# Side-chain swaps in a nanobody against an ABM domain-containing protein

The starting design is a 113-residue nanobody that sits against a largely helical patch of its target, an ABM domain-containing protein from Rhodobacterales.

Target sequence: MNEAIVVTLTPEQDHFDDLLLMLGTLIPGTRSFDGCEMAQVFHCKDKNEVVLLQVWQSSAAHDAYLDWRATNGHFDQVADLLAKEQIHKSYHLL

Starting binder sequence: QVQLQESGGGLVQAGGSLRLSCAASGNTFSDQGYGWYRQAPGKEREFVAAIGVKGRTLYADSVKGRFTISRDNAKNTVYLQMNSLKPEDTAVYYCASLFGDYWGQGTQVTVSS

Folding the sequences together gives this model.
């Protein structure tokens, strides 16, 4: 069943715009990955937060995507810009 | 809505240079970041370079030091200066908005040995 993913990112001071640029370069790969139904990036500078919202056809499709990102080192690049560990939550469609 | 049109592709010898242009129309250019991507036959499309709204840039490792992305907000245009070209740079080059999912039609770059 469809799985919704919400990721909350808190960038280091002075890296907010760097984080947005990095995410912008990555999002086409997310949107084109097999099983991705939607991916959007939201931001709020006042909260120092960037939020990723994604919908996947299945948990298996999302797991394959995560493996692909990890293998390509993209998670490490994003993590280098964060002040604290990202918050990752998953939900199922009712 | 944004429409993006690439130009400046062509055939060039290894070691040569090309400058690609991406003209944006139909929307506010200055509010968006843009990037260049490329796709060789039988390969996945890959990131090349990006430029943010404030002019900060990011490059793929394979092109650092050889390629330069820039933008001219007065002309609603993004450029990719490609120097020291290699046969491995042969691909169709696409301009895209970073978040808006708008893509150009692509321009062919062919680097001969």
């Amino acid at each position: 069943m469809n799985e919704a993913i919400v990721v909350t990112l808190t960038p280091e001071q002075d890296h907010f715009d760097d984080l947005l640029l990095m995410l912008g370069t990555l999002i086409p790969g997310t949107r084109s990955f097999d099983g991705c139904e939607m991916a959007q990036v939201f931001h709020c500078k006042d909260k120092n937060e960037v939020v990723l919202l994604q919908v996947w056809q299945s948990s298996a499709a999302h797991d394959a995507y995560l493996d692909w990102r990890a293998t390509n080192g993209h998670f490490d690049q994003v993590a280098d810009l964060l002040a604290k560990e990202q918050i990752h939550k998953s939900y199922h469609l009712l | 809505q944004v429409q993006l049109q690439e130009s400046g592709g062509g055939l060039v010898q290894a070691g040569g240079s090309l400058r690609l242009s991406c003209a944006a129309s139909g929307n506010t250019f200055s509010d968006q970041g843009y990037g260049w991507y490329r796709q060789a036959p039988g390969k996945e499309r890959e990131f090349v370079a990006a430029i943010g709204v404030k002019g900060r840039t990011l490059y793929a490792d394979s092109v650092k030091g050889r390629f330069t992305i820039s933008r001219d907000n007065a002309k609603n245009t993004v450029y990719l200066q490609m120097n020291s070209l290699k046969p491995e740079d042969t691909a169709v080059y696409y301009c895209a908005s970073l978040f808006g999912d708008y893509w150009g039609q692509g321009t062919q770059v062919t680097v001969s040995s």

None of these binders has been made or tested; all structures and binding effects are predictions. Numbering is sequential along each chain, not by an antibody scheme.

In the binder's CDR3 loop, Phe99 rests among target Leu20, Leu23, Gly24, Ile27 and Val41, and its backbone hydrogen-bonds to target Arg31. Binder Leu98 covers target Gly24 and Thr25, and binder Asp101 lies against target Arg31. In CDR2, Lys54 and Arg56 form salt bridges with target Asp17 and Asp18 respectively, while Leu58 meets target Leu21 and Met22. From the framework, Tyr37 and Phe47 engage target Thr25, and Trp103 leans on target Pro28.

Every swap is in the binder. Each variant is built on and compared with the incumbent, the best design so far.

## Asp31→Ser + Phe99→Tyr

Q: Could you tell me whether Asp31→Ser + Phe99→Tyr is likely to hurt the interaction with the target?

A: No, it is predicted to help, and this variant becomes the incumbent. Tyr99 keeps most of the phenylalanine's packing and adds hydrogen bonds to the backbone of target Leu20 and Gly24, presumably through its hydroxyl. Binder Glu44 also gains a hydrogen bond to target Trp68. Position 31, in CDR1, has no lasting contact either way, so tyrosine is the likelier contributor, though it is not tried alone.

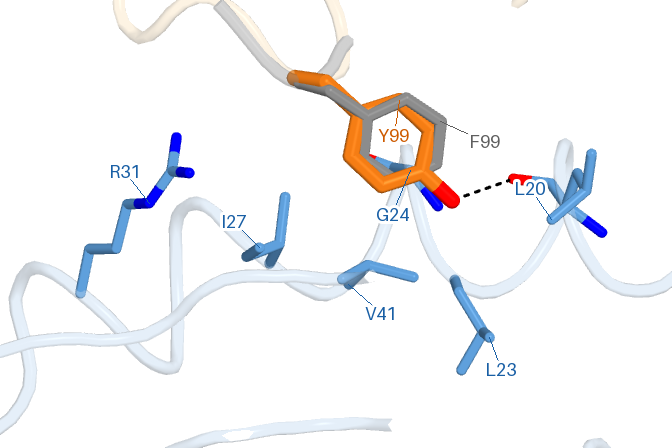
Phe99→Tyr near target Leu20, Gly24 and Ile27, with the old side chain gray, the new one orange and target residues blue. Each close-up shows one of several predicted models, with close polar atoms joined by dashes; the description keeps to bonds found in a majority of the models.

## Arg56→Lys + Thr57→Val + Leu98→Ile + Tyr99→Asp

Q: If we make Arg56→Lys + Thr57→Val + Leu98→Ile + Tyr99→Asp, do we lose affinity?

A: Yes, predicted affinity falls sharply, and no reliable binding arrangement emerges. Aspartate puts a charge where the tyrosine ring meets mostly nonpolar target residues. That is a plausible cause, but the other swaps may share the blame.

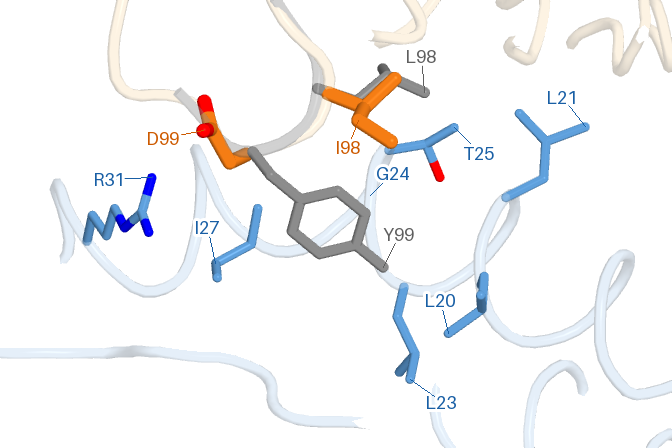
Tyr99→Asp and Leu98→Ile laid onto the incumbent's pose, near target Leu20, Gly24 and Thr25.

## Thr28→Asn

Q: True or false: the Thr28→Asn variant binds less tightly than the incumbent.

A: False; predicted binding is roughly equal, and the incumbent stays. Neither small polar side chain holds a contact with the target from this CDR1 position.

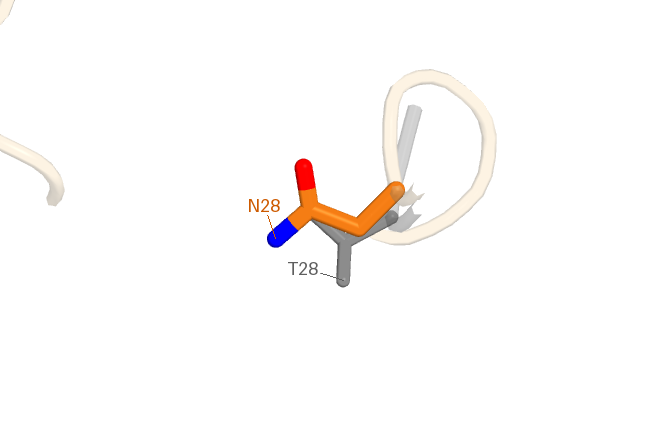
Thr28→Asn, with no target residue close enough to draw.

## Ala50→Leu + Gly52→Leu + Arg56→Lys + Leu98→Ile

Q: Up, down or flat: how does Ala50→Leu + Gly52→Leu + Arg56→Lys + Leu98→Ile affect binding?

A: Far down in the prediction, with no dependable pose. Binder Ala50 and Gly52 just brush target Leu21, so leucines may crowd it. The other swaps reshape side chains already touching the target, and the effects cannot be separated.

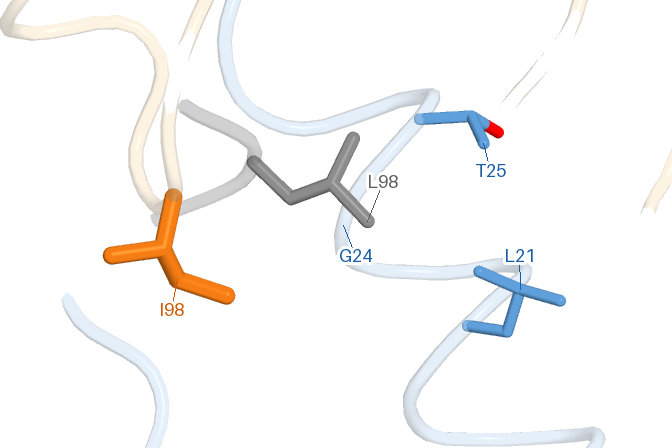
Leu98→Ile laid onto the incumbent's pose, beside target Leu21, Gly24 and Thr25.

## Gly33→Asp

Q: Would you mind saying whether Gly33→Asp is likely to hurt the interaction?

A: No, it should actually help, according to the prediction, and it is carried forward. Gly33 in CDR1 has no lasting contact, whereas Asp33 packs against target Leu21, as binder Ala50 now does too. Leucine offers no partner for a charge, so the gain may come from filling space or steadying the loop.

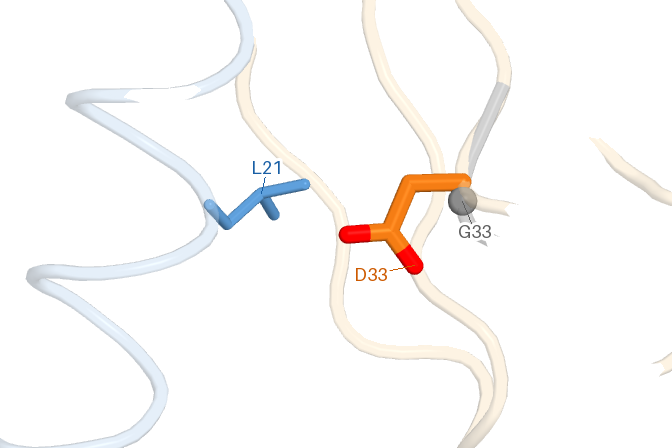
Gly33→Asp beside target Leu21.

## Asp101→Gly

Q: If we make Asp101→Gly, do we lose affinity?

A: No, predicted affinity is about the same, and the incumbent stays. By now Asp101 only grazes target Arg31, and glycine does likewise. The acidic side chain apparently contributes little.

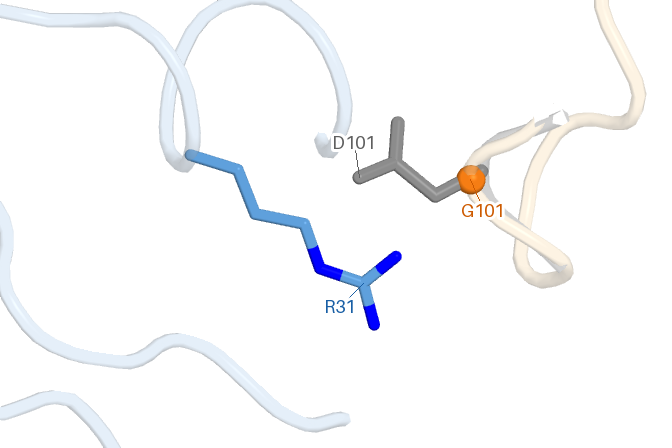
Asp101→Gly beside target Arg31.

## Leu98→Phe

Q: True or false: the Leu98→Phe variant binds less tightly than the incumbent.

A: True, it is predicted to bind far less tightly, and its placement becomes uncertain. Leu98 lies against the target helix at Gly24 and Thr25. Phenylalanine is also hydrophobic, so the likely trouble is fitting a broad, rigid ring there.

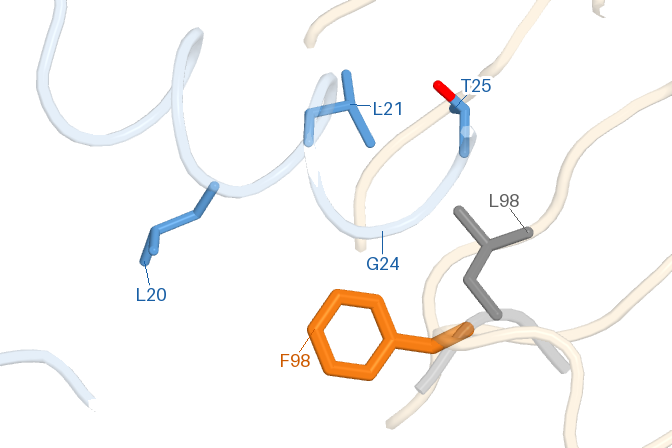
Leu98→Phe near target Leu21, Gly24 and Thr25.

## Asp101→Arg

Q: Up, down or flat: how does Asp101→Arg affect binding?

A: Steeply down in the prediction, with no trustworthy pose. Since glycine is tolerated, losing the aspartate is an unlikely explanation. More probably, a long, positive side chain fits poorly beside the positive target Arg31.

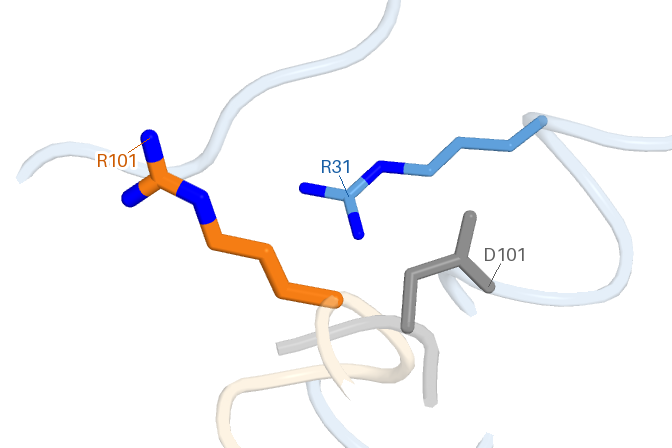
Asp101→Arg beside target Arg31.

## Gly52→Ala + Leu58→Tyr + Leu98→Met + Tyr99→Gln

Q: Could you let me know whether Gly52→Ala + Leu58→Tyr + Leu98→Met + Tyr99→Gln is likely to hurt the interaction?

A: Yes, it is predicted to hurt badly, leaving no convincing complex. Glutamine can hydrogen-bond but lacks the ring that Tyr99 sets against target Leu23, Ile27 and Val41. The other swaps alter the surface facing target Leu21, Met22 and Gly24, so no single culprit is established.

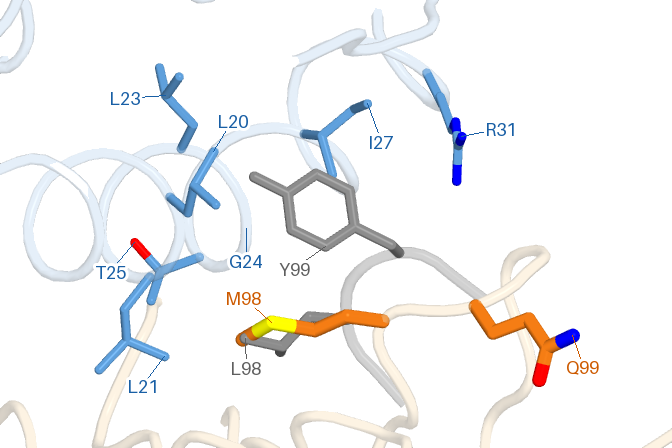
Tyr99→Gln and Leu98→Met laid onto the incumbent's pose, near target Leu23, Gly24 and Ile27.

## Ser31→Asp + Gln32→Ser + Asp33→Gly + Val53→Ile

Q: If we make Ser31→Asp + Gln32→Ser + Asp33→Gly + Val53→Ile, do we lose affinity?

A: Yes, predicted affinity drops a long way. With glycine back at 33, both that position and binder Ala50 lose their packing against target Leu21, mirroring the earlier gain. The other swapped positions stay off the target, though they could affect loop shape.

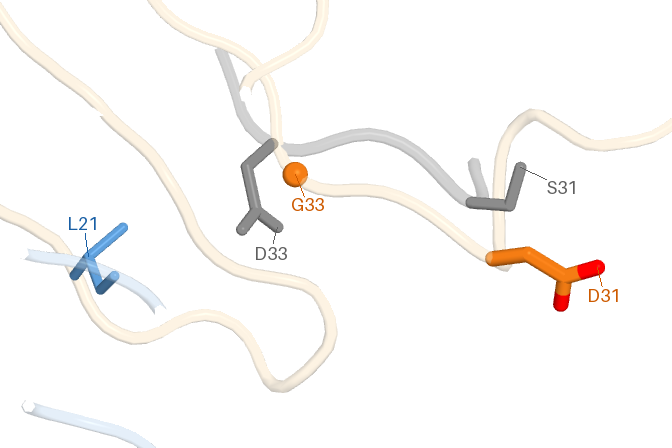
Asp33→Gly and Ser31→Asp, shown with target Leu21.

## Asp101→Glu

Q: True or false: the Asp101→Glu variant binds less tightly than the incumbent.

A: True, predicted binding is weaker. The longer glutamate reaches target Arg31 and forms a salt bridge, but binder Arg56 loses its packing with target Leu21, and binder Tyr99 with target Leu23. The new ion pair seems to cost a better fit elsewhere.

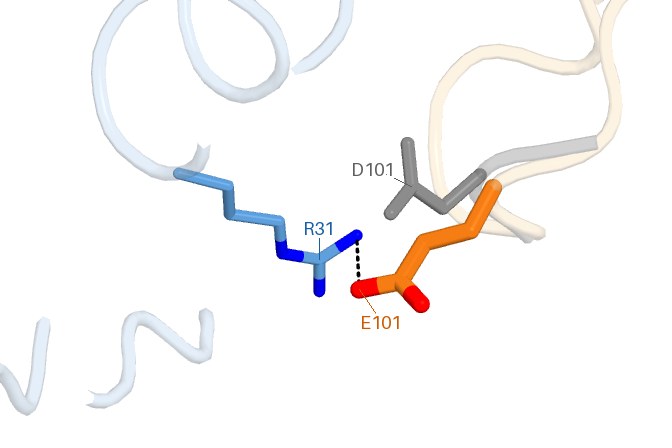
Asp101→Glu beside target Arg31.

## Ala50→Gln + Tyr99→His

Q: Up, down or flat: how does Ala50→Gln + Tyr99→His affect binding?

A: Down by a large predicted margin, without a settled pose. Glutamine brings polar bulk where alanine meets target Leu21. Histidine is smaller and more polar than tyrosine, and may fill its site poorly. Either could be responsible.

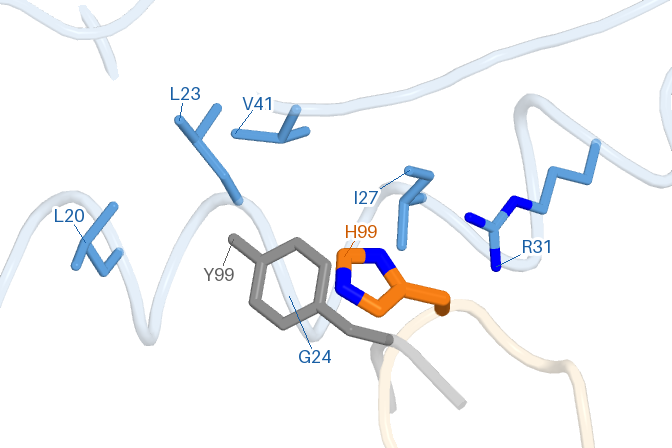
Tyr99→His laid onto the incumbent's pose, near target Leu20, Gly24 and Ile27.

## Leu98→Ile + Asp101→Asn

Q: May I ask whether Leu98→Ile + Asp101→Asn is likely to hurt the interaction?

A: Yes, the predicted harm is large. Ile98 still covers target Gly24 and Thr25, and Asn101 still skims target Arg31. However, binder Glu44 loses its hydrogen bond to target Trp68, and binder Arg56 its packing with target Asp17 and Leu21. Isoleucine's branch near the backbone may shift the binder, but the local contacts do not explain the loss.

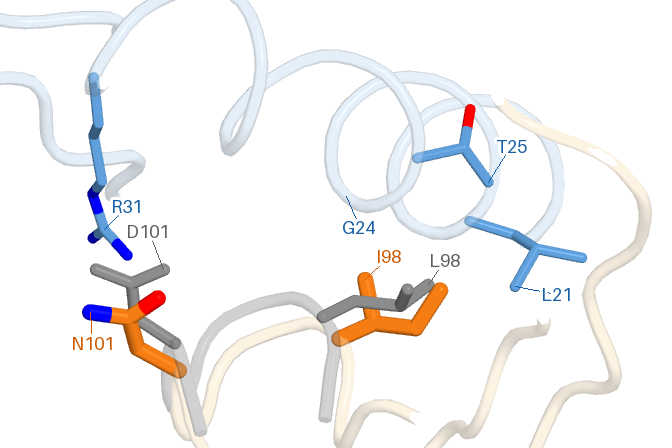
Leu98→Ile and Asp101→Asn near target Gly24, Thr25 and Arg31.

## Gly52→Tyr + Arg56→Ser + Leu98→Phe + Tyr99→Phe

Q: If we make Gly52→Tyr + Arg56→Ser + Leu98→Phe + Tyr99→Phe, do we lose affinity?

A: Yes, a great deal in the prediction, and the pose is unresolved. Leu98→Phe is very damaging alone and may suffice. The variant also adds bulk near target Leu21, removes the salt bridge to target Asp18 and drops the hydroxyl at binder position 99.

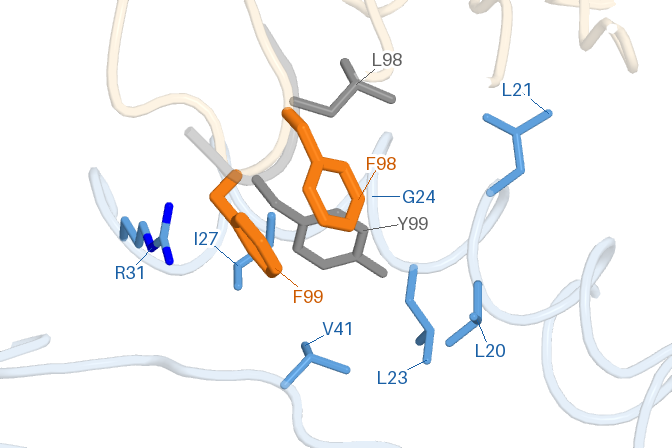
Tyr99→Phe and Leu98→Phe laid onto the incumbent's pose, near target Leu20, Gly24 and Ile27.

## Thr57→Val + Leu58→Thr

Q: True or false: the Thr57→Val + Leu58→Thr variant binds less tightly than the incumbent.

A: True, predicted binding is much weaker, with no reliable placement. Thr57 hardly reaches target Leu21, but Leu58 packs against target Met22. A shorter, more polar threonine probably covers that methionine less well, though neither swap is isolated.

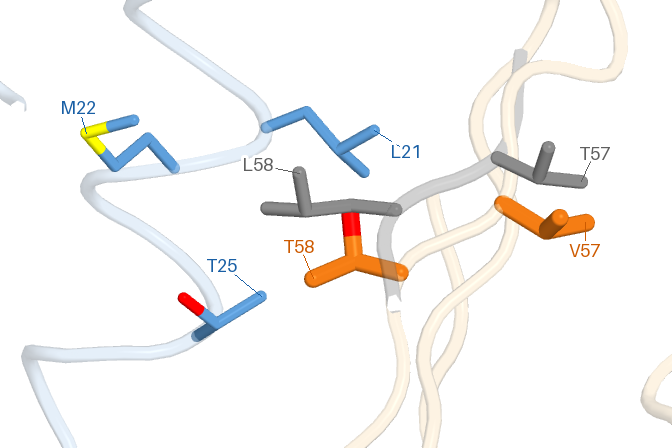
Leu58→Thr and Thr57→Val near target Leu21, Met22 and Thr25.

## Ser30→Ala + Asp33→Gly + Tyr99→Phe + Asp101→Lys

Q: Up, down or flat: how does Ser30→Ala + Asp33→Gly + Tyr99→Phe + Asp101→Lys affect binding?

A: Far down in the prediction, and no clear pose forms. Ser30 is off the interface. The other swaps remove the side chain against target Leu21, take away the tyrosine hydroxyl and put a positive charge near target Arg31. Any of these could contribute.

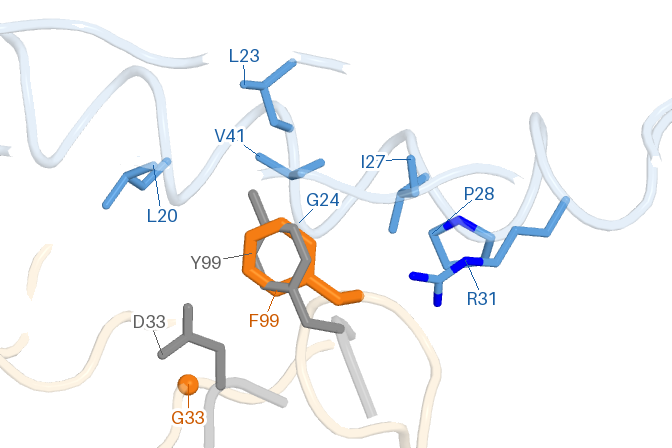
Tyr99→Phe and Asp33→Gly, shown with target Leu20, Gly24 and Ile27.

## Gly52→Leu + Tyr99→Phe

Q: Could you say whether Gly52→Leu + Tyr99→Phe is likely to hurt the interaction?

A: Yes, severely in the prediction, with no credible docking arrangement. Phenylalanine lacks the hydroxyl for bonding to the target backbone, yet the starting design docks with it. That casts suspicion on leucine at 52, where there may be little room beside target Leu21.

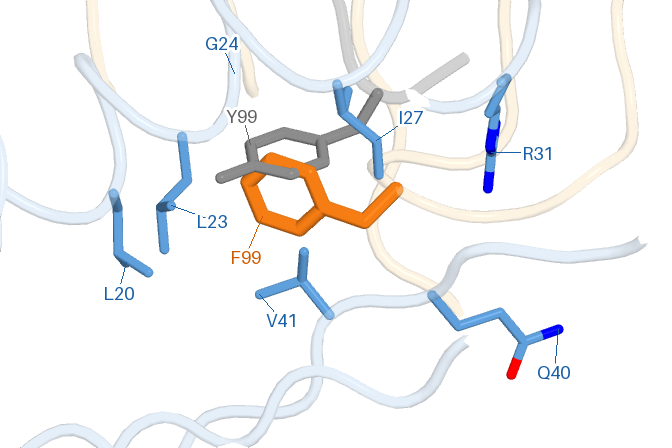
Tyr99→Phe near target Leu20, Gly24 and Val41.

## Gln32→Ser + Lys54→Gly + Arg56→Asn + Gly100→Asp

Q: If we make Gln32→Ser + Lys54→Gly + Arg56→Asn + Gly100→Asp, do we lose affinity?

A: No, we gain predicted affinity, and this variant becomes the incumbent. Asn56 trades arginine's packing and salt bridge for hydrogen bonds to target Asp18 and the backbone of target Asp17. Gly54 gives up lysine's salt bridge to target Asp17, but also removes a positive charge near target Lys45. Positions 32 and 100 stay off the target, and binder Glu44 loses its bond to target Trp68. Close hydrogen bonding and less repulsion may outweigh the losses, but no one swap can be credited.

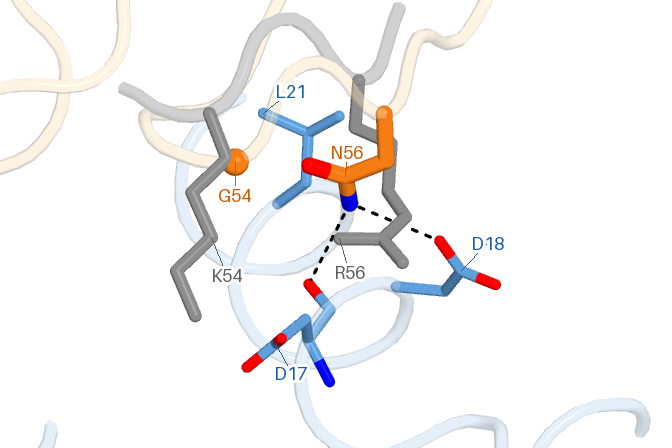
Arg56→Asn and Lys54→Gly near target Asp17, Asp18 and Leu21.

## Thr28→Asn

Q: True or false: made on the new incumbent, Thr28→Asn weakens binding.

A: False; predicted binding is again about level, and the incumbent stays. Binder position 28 still holds no contact with either side chain.

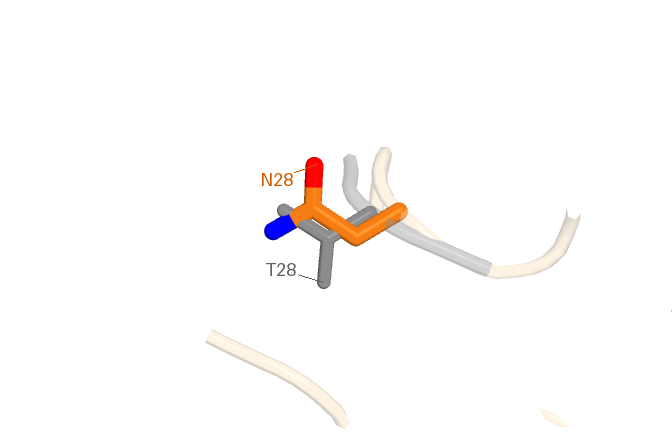
Thr28→Asn, with no target residue within drawing range.

## The resulting design

The overall best carries Asp31→Ser + Gln32→Ser + Gly33→Asp + Lys54→Gly + Arg56→Asn + Phe99→Tyr + Gly100→Asp. It is predicted to bind far better than the start, with a confidently modelled interface.

Final binder sequence: QVQLQESGGGLVQAGGSLRLSCAASGNTFSSSDYGWYRQAPGKEREFVAAIGVGGNTLYADSVKGRFTISRDNAKNTVYLQMNSLKPEDTAVYYCASLYDDYWGQGTQVTVSS

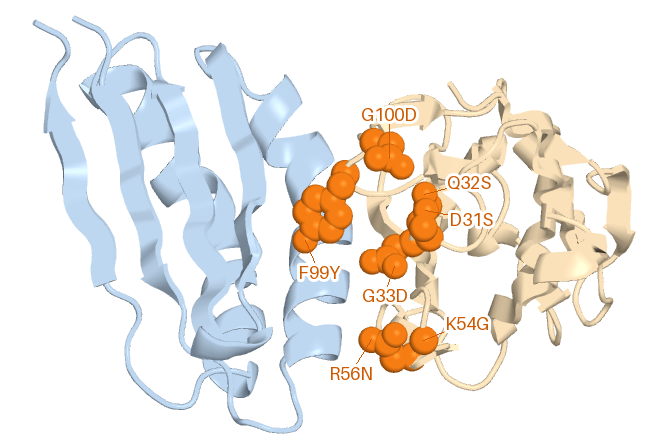
The final complex, with the target pale blue, the binder pale orange and the side chains that differ from the start as orange spheres.

## What this target wants from a binder

The predictions favor tyrosine at binder position 99, combining a ring for target Leu23, Ile27 and Val41 with hydrogen bonds to the backbone of target Leu20 and Gly24. Next to it they favor Leu98 over target Gly24. Every variant replacing either residue fares much worse, although only Leu98→Phe is tried alone.

Around target Leu21, they favor aspartate over glycine at binder position 33, with small residues kept at 50 and 52. Binder Leu58 supplies nonpolar cover for target Met22. At target Asp17 and Asp18, neutral, hydrogen-bonding Asn56 serves well in the company of Gly54. The unchanged framework completes the interface, with Tyr37 and Phe47 at target Thr25 and Trp103 at target Pro28.

The predictions argue against a ring at binder position 98 and long charged side chains at 101. More tentatively, they disfavor bulk at 50 or 52 and smaller polar residues at 99. A salt bridge is not enough reason to choose a residue: one variant adds one and is predicted to bind worse, while the best design does without those it started with.